Interviewer: The target is a hydrolase from Bacillota, with this sequence: MIIFDLDGTLLHSNDLWVEVDLEFLARHHCQVTKEYEERVTRATFPSAASYTREYYHLDLTPQEIMCEWEELAAHHYRDLVELKAGARELLEQYRSQGEALALFTACRPKLCQLALERHGLEPYFAHVVYAEELGLEKHDPRCFEALSHTLGVEPEGCTLLDDSPFNCATARAAGMHTIGVYDPCYASRWAEMPHSCHRFVHSLGELLEG

The starting design is a 64-residue minibinder: LIAGMRLTQDYMREKQALGRQINAVYEADDGMSQAGKGAEAARLQQQIKDARQRFIDRLGRLPS

Folding the sequences together gives this model.
């Protein structure tokens, strides 16, 4: 079974939430600061919303902030985010070879569906699994074992494509074959990919036959 | 409102064009070392960061 990550693997979307927050701040006449940016980058979604409210003294609830962020994110997934080079061709090649394909993503179900619909990707995936439905973070050692159980396959029968060296390391430790995919989000950690993955590529096109 | 959406679209277009150049750096069969490709990619990444800063600045100058 071939398992794909979505953001940063199939989609040019690792910057999405930074860009969404910039749009949100501009709508509310707020200037982004280094202090704010560094703090929200490390936060969970609800904690980021609470911090944003407090930092800028906004007359909004954290729920209202999260709702506006999600609406802006929906616009990005539906209308703006592009497929990474070779993504469609590789999905088609694996399908034509009789490989069973799965998507495993930390993206929210509604947002993921918008991206899949935009690019016509739904027919490729026999399974779409959301990390939030497993109740585990992708870097949790138990995550990929739980994923393989959900898919009904042994980890040794799975290949993961993911841009995160941490996710690749976790999947490899669970017994999966791992292919690291370059993304600018992890450029500073690219030297770690050979230690986290069985194979690594700068483009999905490198995995195409011919 | 509409101006904000246009600024977002323009920024995304510029970022994606630079992203394609970064992909081309790594895909080229030109004998450059991986360290050399990394340095070239880093220069292009800085251009993306600069474009994002201009986008932020322009967003902040829009009327309510």
């Amino acid at each position: 079974m071939i398992i794909f990550d979505l953001d940063g693997t199939l989609l040019h979307s690792n910057d999405l939430w930074v860009e969404v927050d910039l749009e949100f701040l501009a709508r509310h006449h707020c200037q982004v600061t280094k202090e704010y940016e560094e703090r929200v980058t490390r936060a969970t979604f609800p904690s980021a919303a609470s911090y944003t409210r407090e930092y800028y003294h906004l007359d909004l609830t954290p729920q209202e902030i999260m709702c506006e962020w999600e609406e802006l994110a929906a616009h990005h997934y539906r209308d703006l985010v592009e497929l990474k080079a070779g993504a469609r061709e590789l999905l088609e090649q694996y399908r034509s070879q009789g490989e069973a394909l799965a998507l495993f993503t930390a993206c929210r179900p509604k947002l993921c569906q918008l991206a899949l619909e935009r690019h016509g990707l739904e027919p490729y995936f026999a399974h779409v699994v959301y990390a939030e439905e497993l109740g585990l973070e992708k870097h949790d050692p138990r995550c990929f074992e739980a994923l393989s159980h959900t898919l009904g396959v042994e980890p040794e029968g799975c290949t993961l494509l993911d841009d995160s060296p941490f996710n690749c390391a976790t999947a490899r430790a669970a017994g999966m074959h791992t292919i690291g995919v370059y993304d600018p989000c992890y450029a500073s950690r690219w030297a770690e990919m050979p230690h986290s993955c069985h194979r690594f590529v700068h483009s999905l096109g490198e995995l195409l036959e011919g | 409102l509409i101006a904000g959406m246009r600024l977002t679209q323009d920024y995304m277009r510029e970022k994606q064009a630079l992203g394609r150049q970064i992909n081309a750096v790594y895909e080229a069969d030109d004998g450059m070392s991986q360290a050399g490709k990394g340095a070239e990619a880093a220069r292009l990444q800085q251009q993306i960061k600069d474009a994002r800063q201009r986008f932020i600045d322009r967003l902040g100058r829009l009327p309510s």

Where do the two meet?

Designer: Every structure and binding effect here is a computer prediction, not a measurement. The binder uses two helices. On helix 1, K15 pairs with the target's D15 and E19, R20 pairs with its E82, and M12 and Q16 meet its L80. On helix 2, R52, F55 and I56 gather around the target's L22. Farther along, the binder's Y26 and Q45 rest on the target's H202 and P184, respectively. Each round is compared with the best design so far, the baseline.

Interviewer: What does Q9->L do in helix 1?

Designer: It is expected to hurt, so Q9 stays. The glutamine has no lasting contact with the target, and the leucine variant cannot be placed reliably, so contacts don't explain the loss. Possibly a polar side chain suits this spot better.

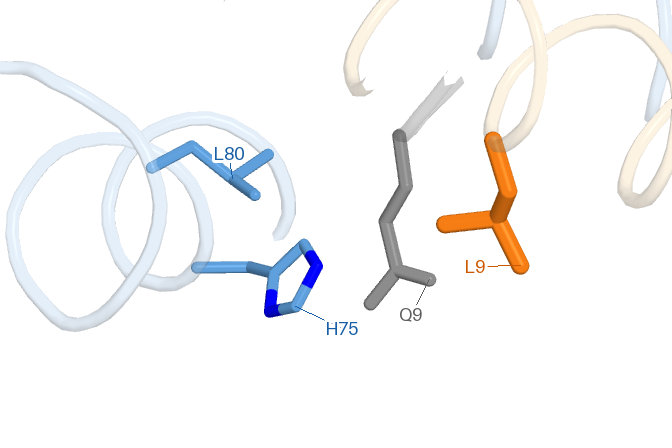
Q9->L, with the old side chain in gray, the new one in orange and the target's H75 and L80 in blue. Here and below, any dashes link polar atoms that lie close in one sampled model; the text goes by what most predictions agree on, which may be fewer bonds.

Interviewer: And Q9->M, at the same position?

Designer: Predicted binding is weaker again, and the starting design remains the baseline. Methionine is more flexible than leucine, yet this variant's placement is also uncertain. Both replacements trade an amide for a nonpolar group, which fits a preference for polarity without proving it.

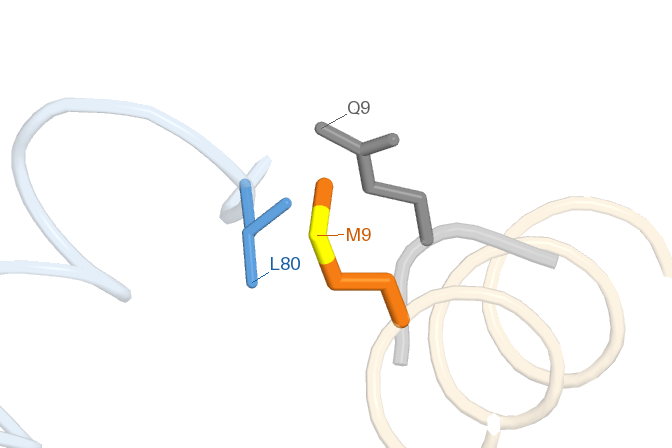
Q9->M beside the target's L80.

Interviewer: How does G38->N fare in helix 2?

Designer: It brings a predicted gain and enters the baseline. Glycine has no side chain and makes no regular contact here. Asparagine lies against the target's loop residue H202 and hydrogen-bonds to it. A short amide is a natural partner for a histidine ring, which probably accounts for the benefit.

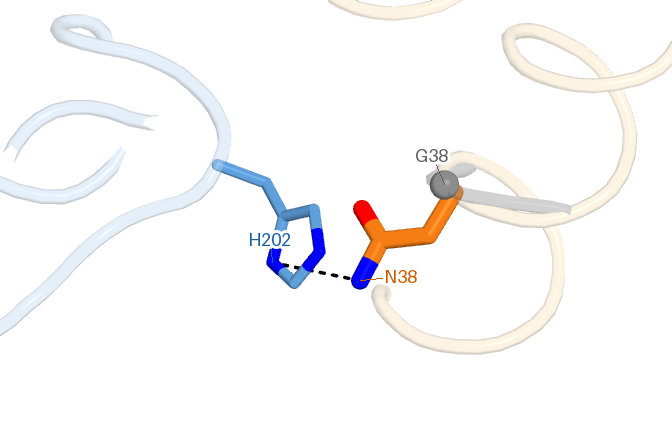
G38->N near the target's H202, with the old binder laid onto the new pose.

Interviewer: What about R52->A, farther along that helix?

Designer: That is a large predicted loss, so R52 is kept. In the baseline, the arginine rests on the target's L22 and forms a salt bridge with its E19. The alanine variant has no dependable binding pose. Arginine's long hydrocarbon stem and charged tip seem to serve a place where nonpolar and acidic residues adjoin, and a methyl group can hardly cover either role.

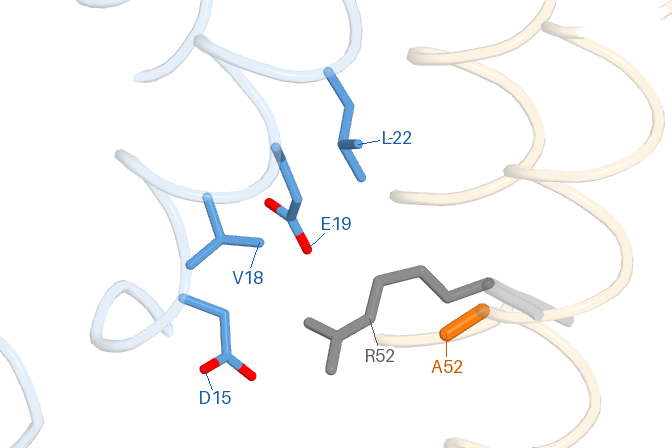
R52->A with the target's D15, V18, E19 and L22.

Interviewer: Back in helix 1, what happens with Q16->K?

Designer: It is predicted to diminish binding sharply, and is dropped. Q16 hydrogen-bonds to the target's E82 and to the backbone of its L80, whereas the lysine variant's position on the target is unclear. A positive charge might look attractive near a glutamate, but the site appears to need the amide's particular reach and bonding geometry.

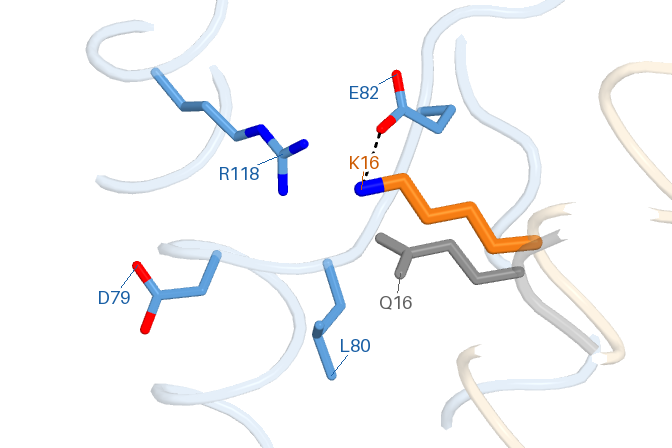
Q16->K with the target's D79, L80, E82 and R118.

Interviewer: And R20->E, one turn along?

Designer: It is computed to be strongly unfavorable, so the baseline keeps R20. The arginine makes a salt bridge with the target's E82, and no trustworthy arrangement emerges with glutamate. The likely reason is that reversing the charge both removes an attraction and sets two acids against each other.

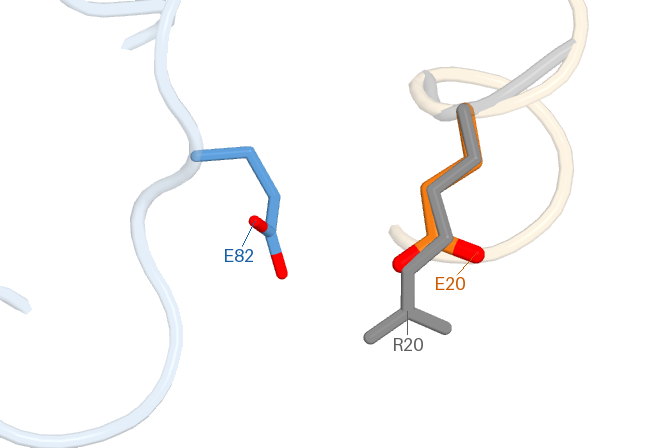
R20->E by the target's E82, with the variant laid onto the earlier design's pose.

Interviewer: What does Q45->E do in helix 2?

Designer: This replacement is expected to help, and it is carried forward. Glutamine sits against the target's P184. Glutamate, nearly the same shape, preserves that contact and adds a hydrogen bond to the target's Y182. A carboxylate is a good acceptor for a tyrosine hydroxyl, though that alone doesn't establish the bond as the cause.

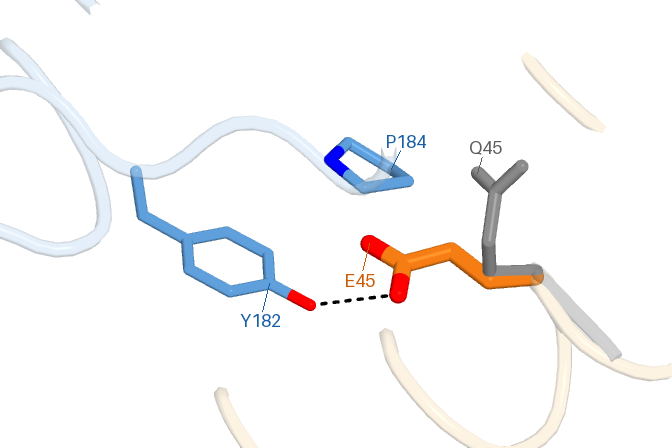
Q45->E beside the target's Y182 and P184.

Interviewer: How about T8->F, early in helix 1?

Designer: Predicted binding is stronger, and F8 joins the baseline. Threonine touches only the target's E23, while the phenyl ring also reaches its L22 and H76. Covering more of that helical surface plausibly drives the gain.

Other contacts shift too. The binder's M5 settles against the target's E23 and R27, and R52 regains a salt bridge to the target's E19 that comes and goes between models. Meanwhile, the binder's M12 leaves the target's H76, and R20 loses its bridge to the target's E82.

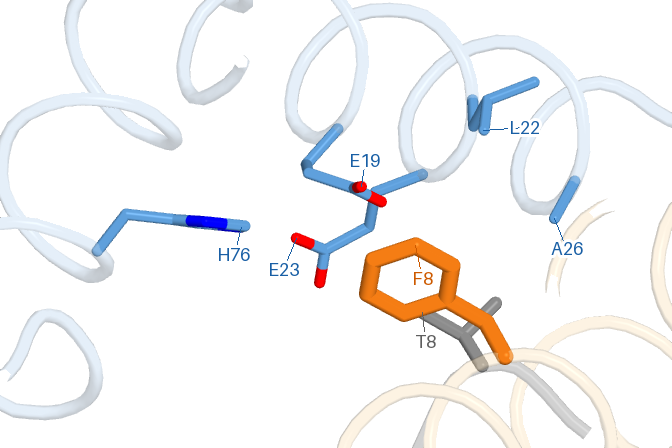
T8->F among the target's E19, L22, E23, A26 and H76.

Interviewer: What comes of E27->R, at the other end of that helix?

Designer: Predicted binding is about the same, so E27 stays. The glutamate leans on the target's A85, close to the like charge of its E89. Arginine keeps the A85 contact and removes that apparent repulsion, but the binder's Y26 comes away from the same alanine. The effects may cancel, or the repulsion may matter little.

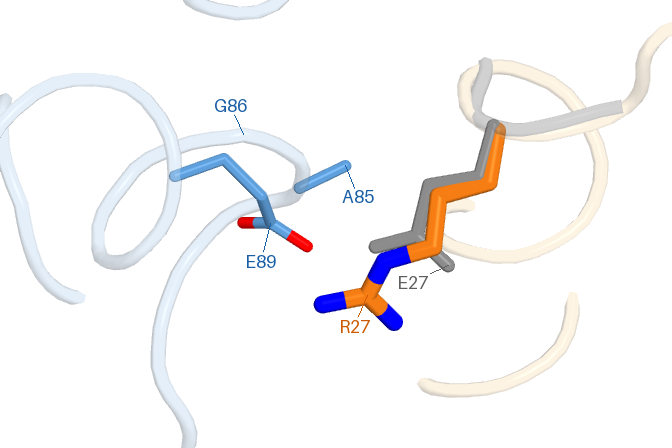
E27->R with the target's A85, G86 and E89.

Interviewer: And G19->I, in the middle of helix 1?

Designer: It is predicted to boost binding and becomes part of the baseline. Where glycine offers no consistent contact, isoleucine fits against the target's H12 and E82. The neighboring binder residue R20 also recovers its salt bridge to that glutamate. The added bulk probably fills unused space, and replacing a flexible glycine may steady the helix as well.

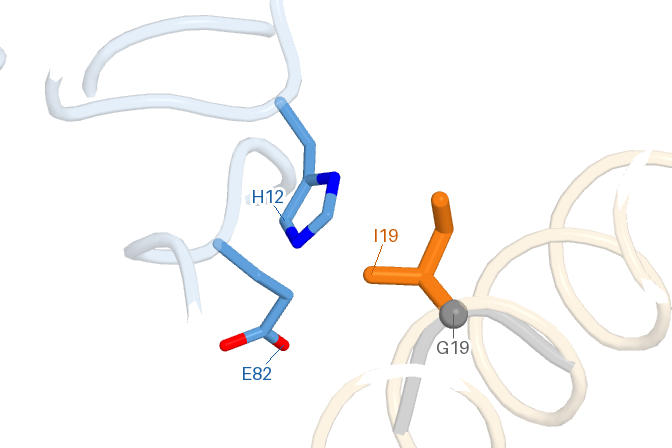
G19->I beside the target's H12 and E82.

Interviewer: What about S64->Q, in the binder's tail?

Designer: It is computed to be neutral, and S64 remains. Serine has no stable partner, and the longer glutamine only grazes the target's H29 and Q31. Such a light touch from a presumably mobile chain end seems to add little.

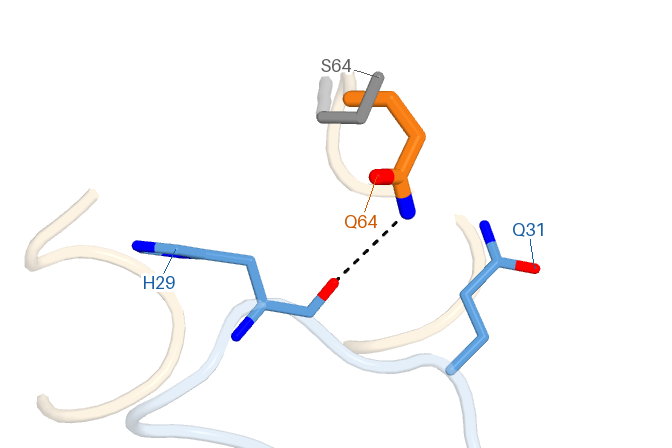
S64->Q near the target's H29 and Q31.

Interviewer: Returning to position 45, what does E45->L do?

Designer: There is no clear predicted gain or loss, so E45 is retained. Leucine still rests on the target's P184 but cannot hydrogen-bond to its Y182, and the binder's Y26 loses touch with the target's H202. The hydrogen bond therefore looks dispensable. Leucine may compensate through a better nonpolar match to the proline ring.

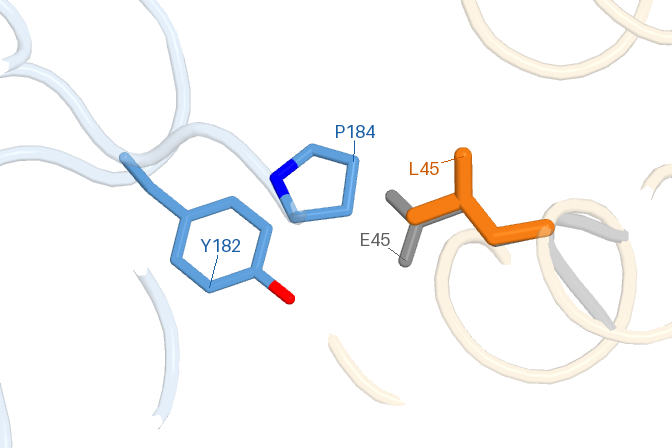
E45->L with the target's Y182 and P184.

Interviewer: How does Y26->R fare in helix 1?

Designer: It is expected neither to help nor to hurt, and the baseline is unchanged. Tyrosine and arginine both lie across the target's A85, H202 and S203, and in the variant the binder's E45 also presses against the target's Y182. Reach appears to matter more here than an aromatic ring.

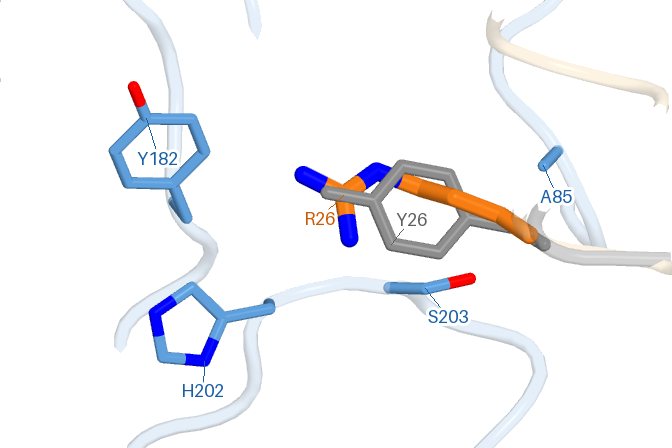
Y26->R among the target's A85, Y182, H202 and S203.

Interviewer: And G60->E, late in helix 2?

Designer: Predicted binding holds level, so G60 stays. Both versions make a backbone hydrogen bond with the target's Q31, and glutamate adds some packing against that residue. The bond needs no binder side chain, and the extra contact may be too peripheral to count.

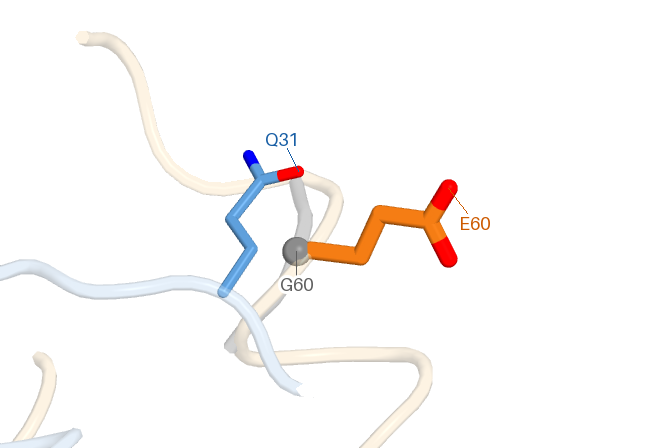
G60->E next to the target's Q31.

Interviewer: What happens with F55->V in the same helix?

Designer: The computed effect is negligible, and F55 is kept. The ring touches the target's L22, whereas the smaller valine has no persistent contact. The binder's F8, Y26 and I56 also lose the target's H76, H202 and V32, respectively. In exchange, its M5 and L59 reach the target's A26 and V32, and its L62 gains a backbone hydrogen bond with the target's Q31. That rearrangement may offset the missing ring.

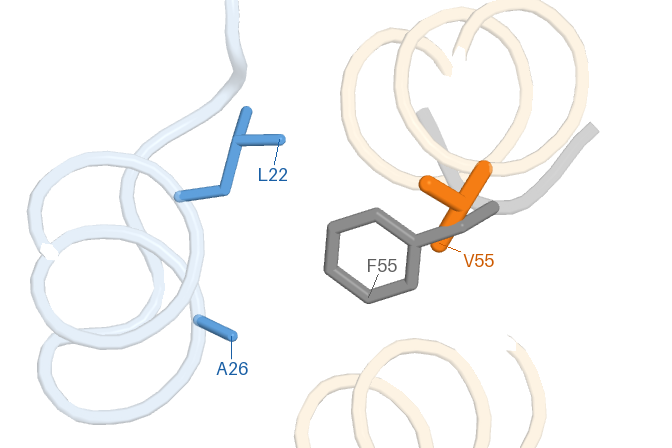
F55->V with the target's L22 and A26.

Interviewer: What does N23->Y do in helix 1?

Designer: It gives a predicted loss, so N23 remains. The asparagine hydrogen-bonds to the target's H12 and to the backbone of its L83 and A85, while nestling against that alanine. Tyrosine keeps only the packing, and the binder's Y26 and E27 slip off the target's H202 and A85, respectively. A bulky ring apparently cannot stand in for a compact amide that both donates and accepts bonds along this loop.

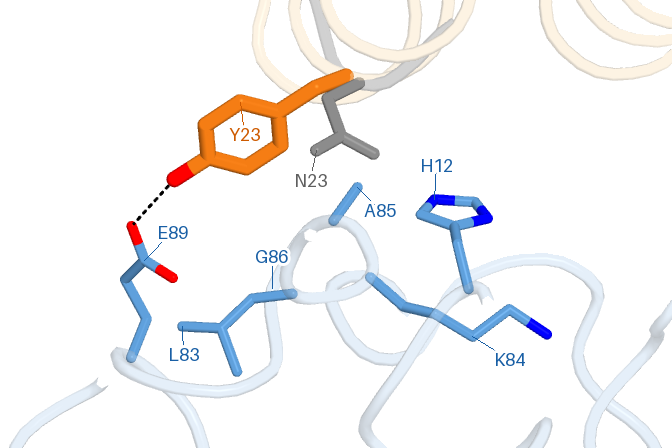
N23->Y with the target's H12, L83, K84, A85, G86 and E89.

Interviewer: Which design ranks highest overall?

Designer: The one carrying T8->F + G19->I + G38->N + Q45->E. Its predicted binding is far stronger than the starting design's, and its interface is modelled with confidence. Its sequence is: LIAGMRLFQDYMREKQALIRQINAVYEADDGMSQAGKNAEAARLEQQIKDARQRFIDRLGRLPS

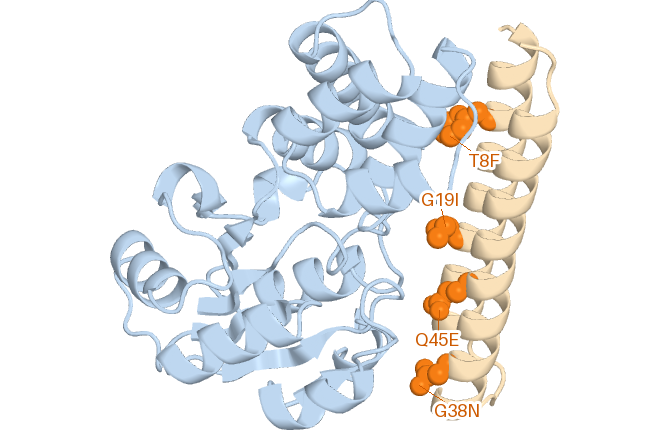
The whole final complex, with the target in pale blue, the binder in pale orange and the side chains that differ from the start as orange spheres.

Interviewer: So what does this target want from a binder?

Designer: The predictions favor substantial nonpolar side chains at binder positions 8 and 19: phenylalanine over the target's L22, E23 and H76, and isoleucine against its H12 and E82. They favor amides facing the target's loop backbone and histidines, with the binder's Q16 and N23 along the target's stretch from L80 to A85, and N38 at its H202. They also favor arginine at binder positions 20 and 52, near the target's acidic E82 and E19. The binder's Y11, M12 and K15 contact that E19 too, though no round varies them.

There is latitude elsewhere on the binder. Glutamate and leucine fare alike at 45, and the replacements at 26, 27, 55, 60 and 64 make little predicted difference, so an added contact need not mean a gain. What the predictions disfavor most is lysine at 16, a reversed charge at 20 and trimming 52 to alanine, followed by tyrosine at 23 and leucine or methionine at 9.